The target is a thioesterase from Pseudomonadota.

Target sequence: MTAVSKDRHLVYTCHLPIRWGDMDAYGHVNNAMYFRYMEEARVQMVADWGAADIAAQHEGPVVITAGCTFLKSVVYPNNMRIDCYVGEPGRSSIMSYYELYASSDPEHMVCEGYAKIVWVDHREARSIAIPEKILETIVKRKV

Starting nanobody (VHH), numbered sequentially along the chain: QVQLQESGGGLVQPGGSLRLSCAASGTTIRYSYMGWYRQAPGKERELVASIFSDGSAYYAESVEGRFTISRDNVKNTLYLQMNSLKPEDTAMYYCRDFTTKSWGQGTQVTVSS

Computed backbone of the complex, before any changes:
């Protein structure tokens, strides 16, 4: 539950509006919606690492596992801040971590999550090494 | 190391205006979620306003319409423009970088009745 900040580096932050329709019958943001927020943040983060290269390639990142822990309910109207962290990269993979905060109470995390990202060749359905340009960019993004 | 330094506080009459500044060093605020807190004597710190990296801003109900948060990425400085000041706005005002989890030292605003 407690984050180990030495092993994780902040590399991106994302801001998303919460919509009235994101709430479920209990009057709070549906738990499933947090995966959608993390997905959007991850897409923006990965694009920031190499948007031009991604558009031209049959290779790219995919998520092979993801999860989250729901800490505090959120109610519309609100906005979600998603702080995106990465761990130490492996050859073909990197762990990403997400801290989610509502703008109405920005000091208290409402959700934390993770996703394991693997670079693949879509044509051959194989993992590949993380491109060196991506690794260099990640280093430059660390806060 | 990240450092935040506030300035621009002072003594002002009700209805007056002040502009607070928060100069950042050791980080670029372009990518940060930033805000202003205030703390009156004997009370807890409270969020006054915050601003996201894309410029979207959020305000406490008590200051909405009177205060404006902004940033200058070239000067690496966060601002709080405070208009129509009331005695209730008397407090120590603190700059907060939520992304780097850093606090400033505070600047005093006193609105004399």

Every structure and every effect on binding described here was predicted by computer, and none was measured.

## Trial 1: position 33

The mutation p.Tyr33Arg put a positive charge in the binder's CDR1. The starting design, which served as the parent, had no reliably predicted placement on the target, so Tyr33 had no assignable partners. The calculation disfavored the change. The variant could not be placed reliably either, leaving no contacts to explain the result, and the parent was retained.

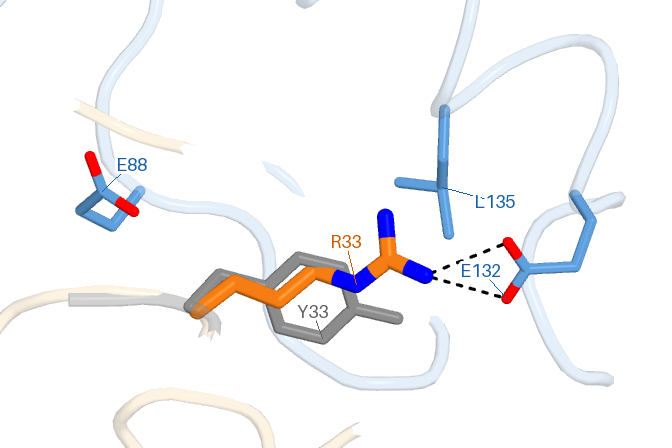
Close-up of p.Tyr33Arg near target Glu88, Glu132 and Leu135, with the old binder overlaid on the new pose (old side chain gray, new one orange, target residues blue). The close-ups each come from a single predicted structure, whose polar contacts are dashed; a bond that most other predictions lack is treated as absent in the text.

## Trial 2: position 32

Next door in CDR1, p.Ser32His replaced a small serine, also without assignable partners, with an imidazole ring. The variant outperformed the starting design in silico and became the parent. His32 made no consistent contact with the target, so any benefit may have been indirect, perhaps through the shape of the loop.

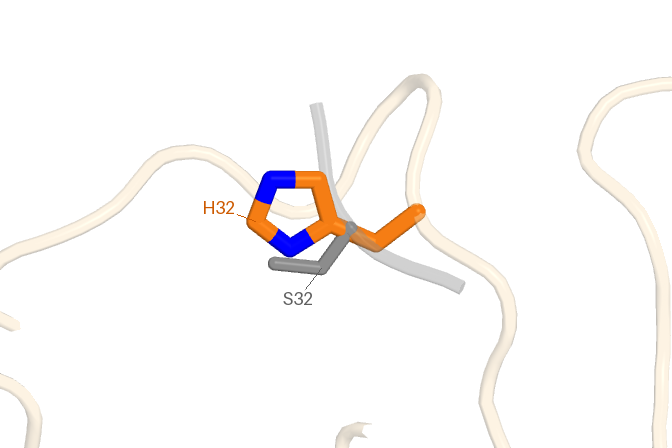
Close-up of p.Ser32His, with no target residue near enough to be drawn.

## Trial 3: position 33

In this parent, binder Tyr33 rested against target Arg81 and Pro106. The mutation p.Tyr33Pro was computed to be unfavorable and was dropped. The binder no longer had a dependable placement. Proline removes the aromatic surface and restricts the backbone, and either could have unsettled CDR1.

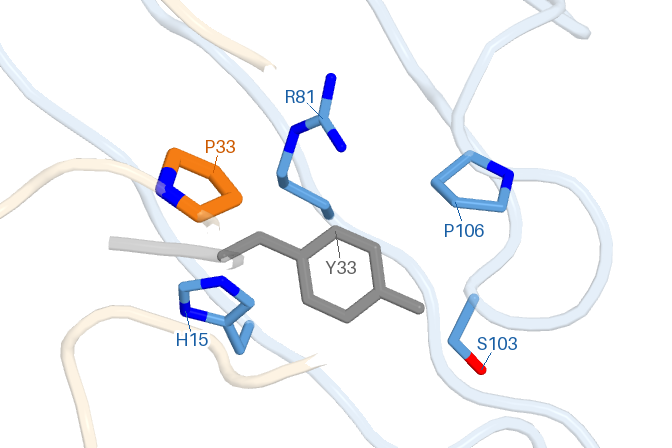
Close-up of p.Tyr33Pro with target His15, Arg81, Ser103 and Pro106.

## Trial 4: position 31

The mutation p.Tyr31Arg replaced a CDR1 tyrosine that only grazed target Thr13. The modelled interface improved, and the variant became the parent.

Arg31 formed a salt bridge with Asp48 on a target helix, although it also lay near the like charge of target Arg141. Elsewhere, binder Tyr33 lost contact with target Pro106, and binder Phe52 with target Ser103. The new charge pair probably outweighed these costs.

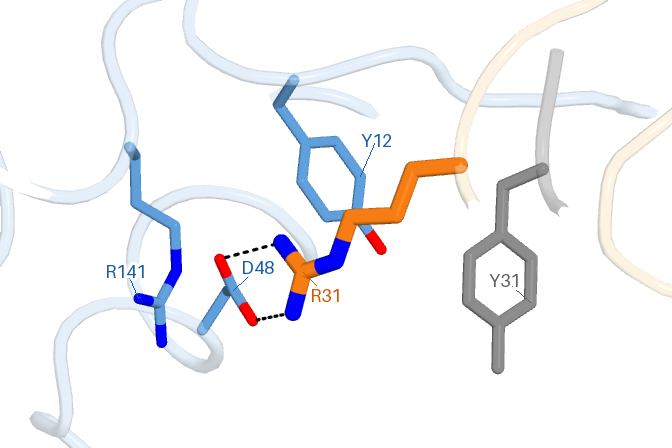
Close-up of p.Tyr31Arg with target Tyr12, Asp48 and Arg141.

## Trial 5: positions 98 and 101

CDR3 was changed by p.Phe98His+p.Lys101Ile. Binder Phe98 had lain against target Arg81, Pro106 and Glu107, while binder Lys101 had formed a salt bridge with target Glu99. The pair was strongly disfavored by the calculation, and the parent stayed.

No reliable binding geometry remained. Histidine is smaller and more polar than phenylalanine, and isoleucine cannot pair with a carboxylate. Either loss could matter, and this trial did not separate them.

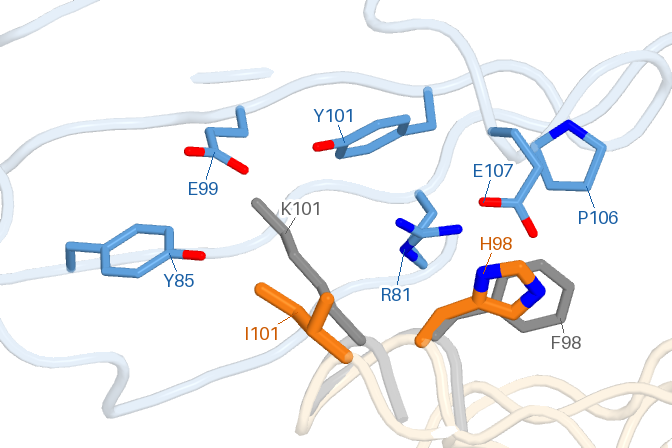
Close-up of p.Phe98His+p.Lys101Ile overlaid on the parent's pose, with target Arg81, Tyr85, Glu99, Tyr101, Pro106 and Glu107.

## Trial 6: position 52

In CDR2, p.Phe52Leu replaced a ring that lay across the target strand at Thr13, Cys14 and His15. The modelled interface deteriorated sharply, so Phe52 was kept.

Leu52 reached only His15. Binder Tyr33 also came to touch His15, binder Leu47 left target Pro106, and binder Arg31 was no longer close to target Arg141. Hydrophobicity alone seemed insufficient here, since a broad, flat ring can cover a stretch of strand that a branched side chain cannot.

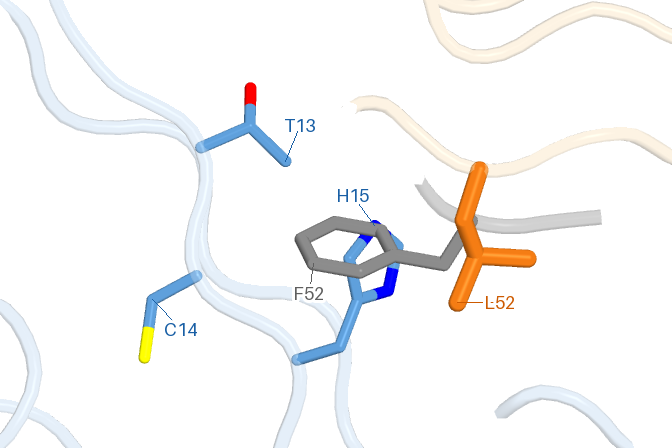
Close-up of p.Phe52Leu with target Thr13, Cys14 and His15.

## Trial 7: positions 33 and 96

The mutations p.Tyr33Trp+p.Arg96His altered CDR1 and CDR3 together. Binder Tyr33 had contacted target Arg81 and hydrogen-bonded to target Ser103, and binder Arg96 had made a salt bridge with target Glu107. The variant underperformed badly in silico and was discarded.

Its position on the target became uncertain. Tryptophan is bulkier than tyrosine and lacks its hydroxyl, while histidine is shorter than arginine and mostly neutral. Either change, or both, could have been responsible.

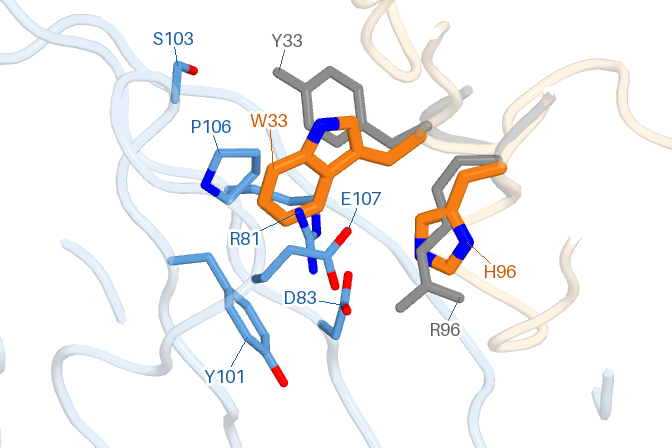
Close-up of p.Tyr33Trp+p.Arg96His overlaid on the parent's pose, with target Arg81, Asp83, Tyr101, Ser103, Pro106 and Glu107.

## Trial 8: positions 31 and 54

Both charges were conserved in p.Arg31Lys+p.Asp54Glu. Binder Arg31 had paired with target Asp48 near target Arg141, and Asp54 in CDR2 had only brushed target His15. The combination was computed to be unfavorable and was not carried forward.

Glu54 gained a hydrogen bond to His15, but Lys31 lost the salt bridge while staying near Arg141. Keeping the repulsion without the attraction is a plausible cause, although neither mutation was tested alone.

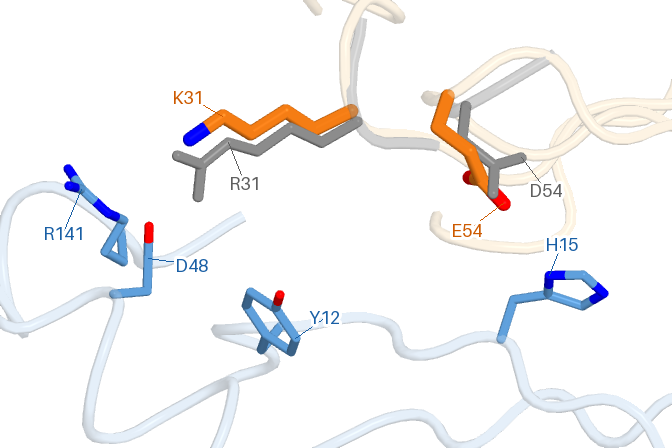
Close-up of p.Arg31Lys+p.Asp54Glu with target Tyr12, His15, Asp48 and Arg141.

## Trial 9: positions 33 and 98

The mutations p.Tyr33Phe+p.Phe98Lys changed the binder rings that met target Arg81. Tyr33 had also hydrogen-bonded to target Ser103, and Phe98 had also touched target Pro106 and Glu107. The calculation strongly disfavored the pair, leaving the parent in place.

The variant had no trustworthy placement. Phe33 lacks the hydrogen-bonding hydroxyl, and Lys98 would replace a ring with a positive charge beside Arg81. Both are plausible liabilities, but their shares are unknown.

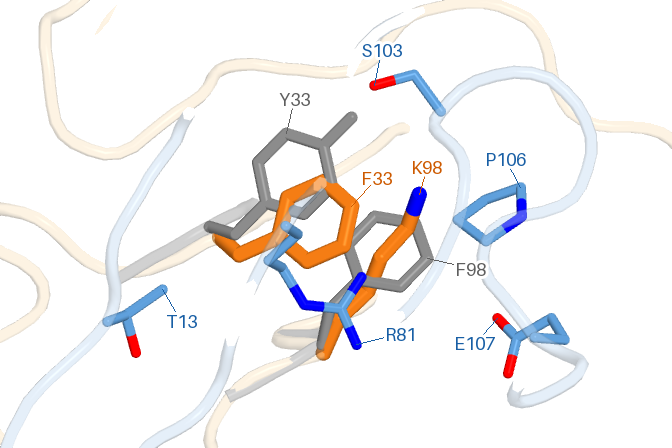
Close-up of p.Tyr33Phe+p.Phe98Lys overlaid on the parent's pose, with target Thr13, Arg81, Ser103, Pro106 and Glu107.

## Trial 10: position 58

In CDR2, p.Tyr58Asp replaced a tyrosine that skimmed target Ser103 and Ser104. The variant underperformed the parent in silico and was set aside.

Asp58 had no persistent partner, while binder Tyr33 regained target Pro106 and binder Phe52 regained target Ser103. Losing so light a contact does not readily explain the outcome, which may have depended on how the loops settled in this parent.

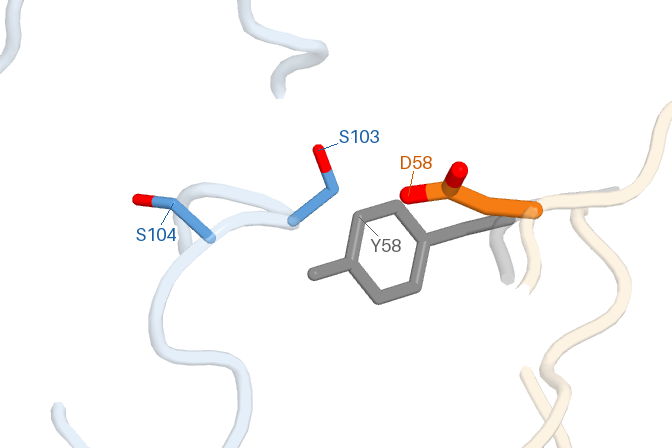
Close-up of p.Tyr58Asp with target Ser103 and Ser104.

## Trial 11: positions 53 and 99

The mutations p.Ser53Pro+p.Thr99Asn changed a CDR2 serine with no regular target contact and a CDR3 threonine that leaned on target Leu10. The pair was favored by the calculation, and both passed into the new parent.

Pro53 sat against target Thr13. Asn99 kept the Leu10 contact and hydrogen-bonded to target Thr13 and Asp83. Binder Ser56 also came to touch and hydrogen-bond to target His15. Proline may have steadied CDR2 along the strand, but the gain cannot be assigned to either mutation.

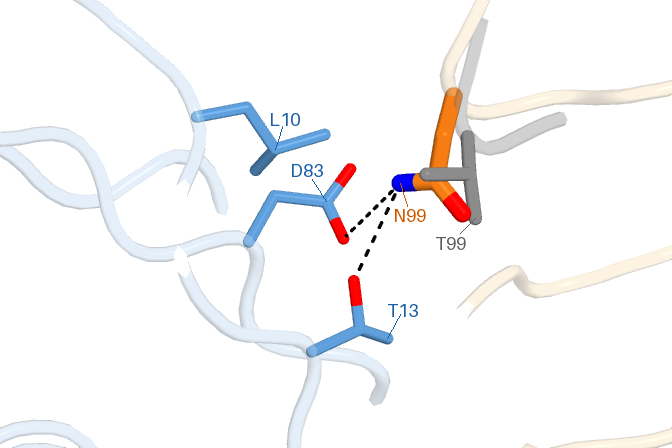
Close-up of p.Thr99Asn with target Leu10, Thr13 and Asp83.

## Trial 12: position 99

The mutation p.Asn99Ser shortened the binder asparagine that touched target Leu10 and hydrogen-bonded to target Thr13 and Asp83. The modelled interface improved, and this variant took over as parent.

Ser99 made only glancing contact with target Leu10, Thr13 and Val143, while binder Phe52 picked up contact with Thr13. The smaller residue may have let the ring settle onto the strand. The asparagine's hydrogen bonds were evidently dispensable, as can happen when polar groups must shed water to form them.

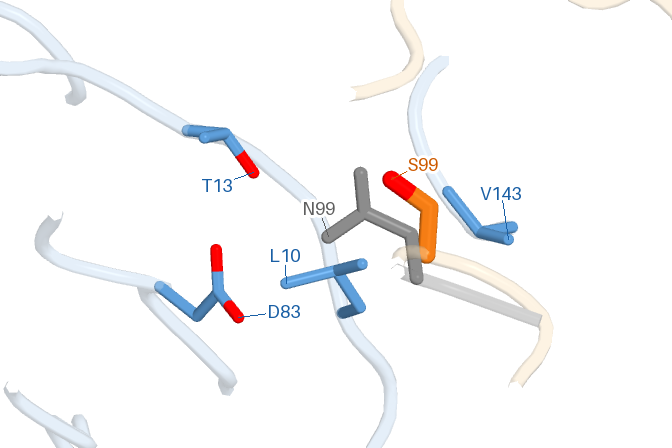
Close-up of p.Asn99Ser with target Leu10, Thr13, Asp83 and Val143.

## Trial 13: position 54

Binder Asp54 now hydrogen-bonded to target His15, and p.Asp54Tyr exchanged it for a large, neutral ring. This was computed to be highly unfavorable, and Asp54 was retained. The binder could no longer be placed with confidence. A compact carboxylate probably suited the histidine, whereas tyrosine removed the charge and may have crowded the site.

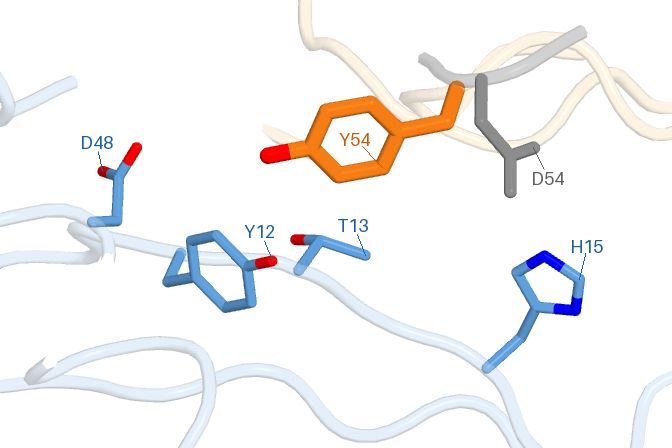
Close-up of p.Asp54Tyr overlaid on the parent's pose, with target Tyr12, Thr13, His15 and Asp48.

## Trial 14: position 52

The mutation p.Phe52Arg replaced the CDR2 ring, which in this parent lay against target Thr13, His15 and Arg81. The variant fell far below the parent in silico and was dropped.

No dependable binding geometry emerged. Together with the leucine variant, this suggests that the site rewards the ring's shape. A positive charge near target Arg81 may have added a further penalty.

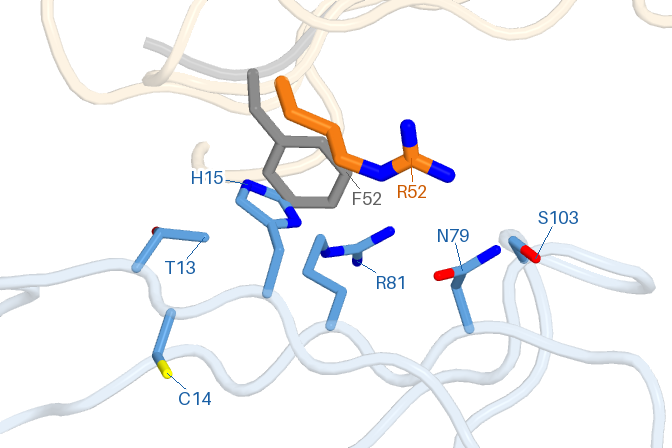
Close-up of p.Phe52Arg with target Thr13, Cys14, His15, Asn79, Arg81 and Ser103.

## Trial 15: position 101

In CDR3, p.Lys101Arg kept the charge of a lysine that, in this parent, only grazed target Tyr85. The calculation strongly disfavored it, and the parent was unchanged.

The predicted placement became unreliable. The lysine's faint contact does not explain so large an effect. Since isoleucine here was also part of a disfavored variant, the position may depend on lysine's slender shape as well as its charge.

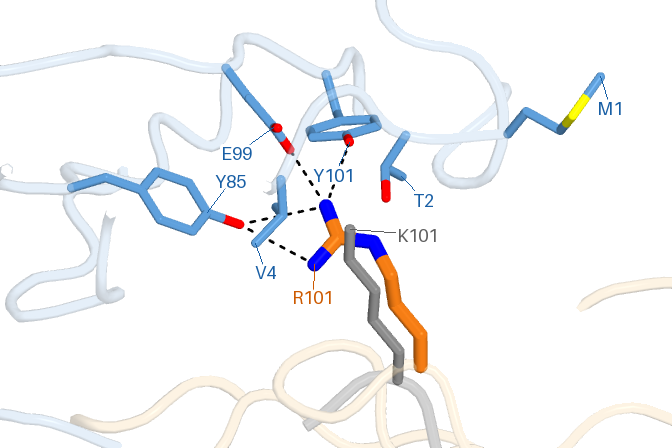
Close-up of p.Lys101Arg with target Met1, Thr2, Val4, Tyr85, Glu99 and Tyr101.

## Trial 16: positions 34 and 58

In p.Met34Leu+p.Tyr58Asp, a CDR1 methionine with no lasting target contact was changed along with binder Tyr58, which now rested on target Ser103. The combination was computed to be favorable and became the parent.

Neither new residue contacted the target consistently. Binder Lys101 recovered its salt bridge with target Glu99, while binder Ser56 lost its hydrogen bond to target His15. Position 34 usually faces the nanobody core, so leucine may have adjusted the loops from within. However, p.Tyr58Asp had been disfavored alone in a different parent, so either Leu34 or the intervening mutations could account for the reversal.

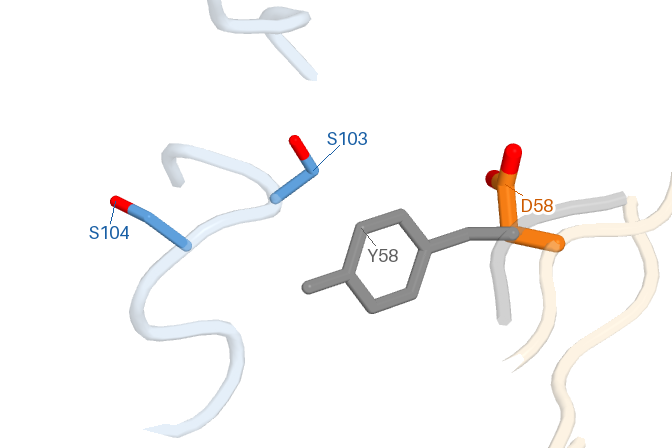
Close-up of p.Tyr58Asp with target Ser103 and Ser104.

## Trial 17: position 31

The mutation p.Arg31His replaced the CDR1 arginine that formed a salt bridge with target Asp48 and lay against target Arg141. The modelled interface deteriorated greatly, and the parent was kept.

His31 made a backbone hydrogen bond with target Thr13, but the salt bridge was gone and binder Phe52 lost contact with Thr13. Like tyrosine and lysine, histidine did not pair with Asp48, suggesting that arginine's reach and charged guanidinium group were both useful.

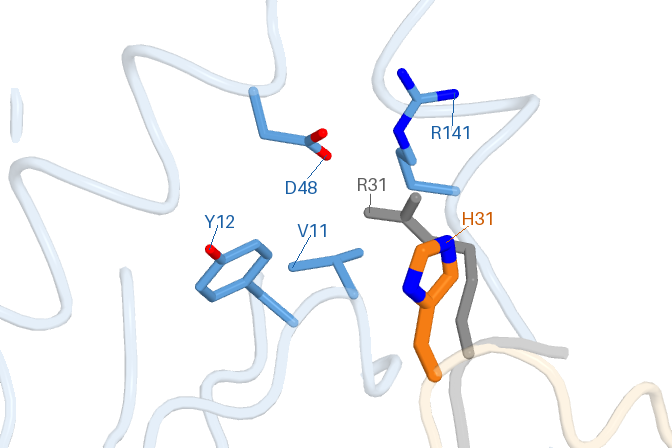
Close-up of p.Arg31His with target Val11, Tyr12, Asp48 and Arg141.

## The resulting design and the target's preferences

The best design came from trial 16 and carried p.Tyr31Arg+p.Ser32His+p.Met34Leu+p.Ser53Pro+p.Tyr58Asp+p.Thr99Ser. It far outperformed the starting nanobody in silico and had a confidently predicted interface.

Final sequence: QVQLQESGGGLVQPGGSLRLSCAASGTTIRRHYLGWYRQAPGKERELVASIFPDGSADYAESVEGRFTISRDNVKNTLYLQMNSLKPEDTAMYYCRDFSTKSWGQGTQVTVSS

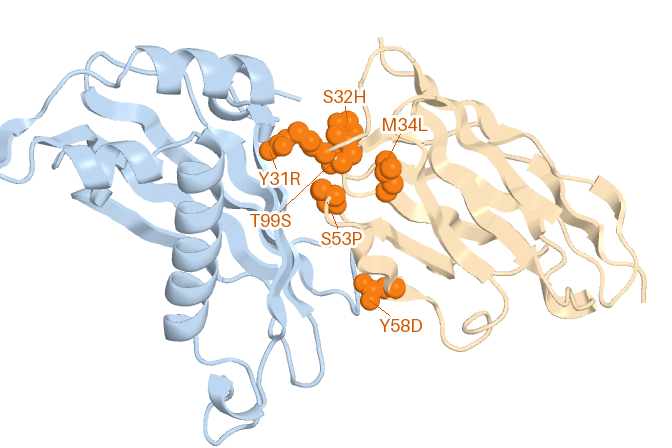
The whole final complex, with the target pale blue, the binder pale orange and the side chains that differ from the start shown as orange spheres.

The predictions favor an aromatic center surrounded by charge pairs. Binder Phe52 covered target Thr13, His15 and Arg81, binder Tyr33 also met Arg81, and binder Phe98 lay against target Arg81, Pro106 and Glu107. Every variant that replaced one of these rings was disfavored, although Phe98 was only changed alongside other residues.

Around the rings, the predictions favor arginine at binder position 31 for target Asp48, lysine at 101 for target Glu99, and aspartate at 54 for target His15. Binder Arg96 paired with target Glu107, though it was never tested alone. Framework residues Tyr37 and Leu47, neither of them mutated, met target Glu107 and Pro106 respectively, and binder His32 rested on target Val143. At binder position 99, a small serine was preferred to asparagine.

The calculations argue against giving up the central rings, putting positive charges in their place beside target Arg81, or adding a bulky ring at binder position 54. They also caution against treating lysine and arginine as interchangeable, or assuming that extra hydrogen bonds will raise predicted affinity.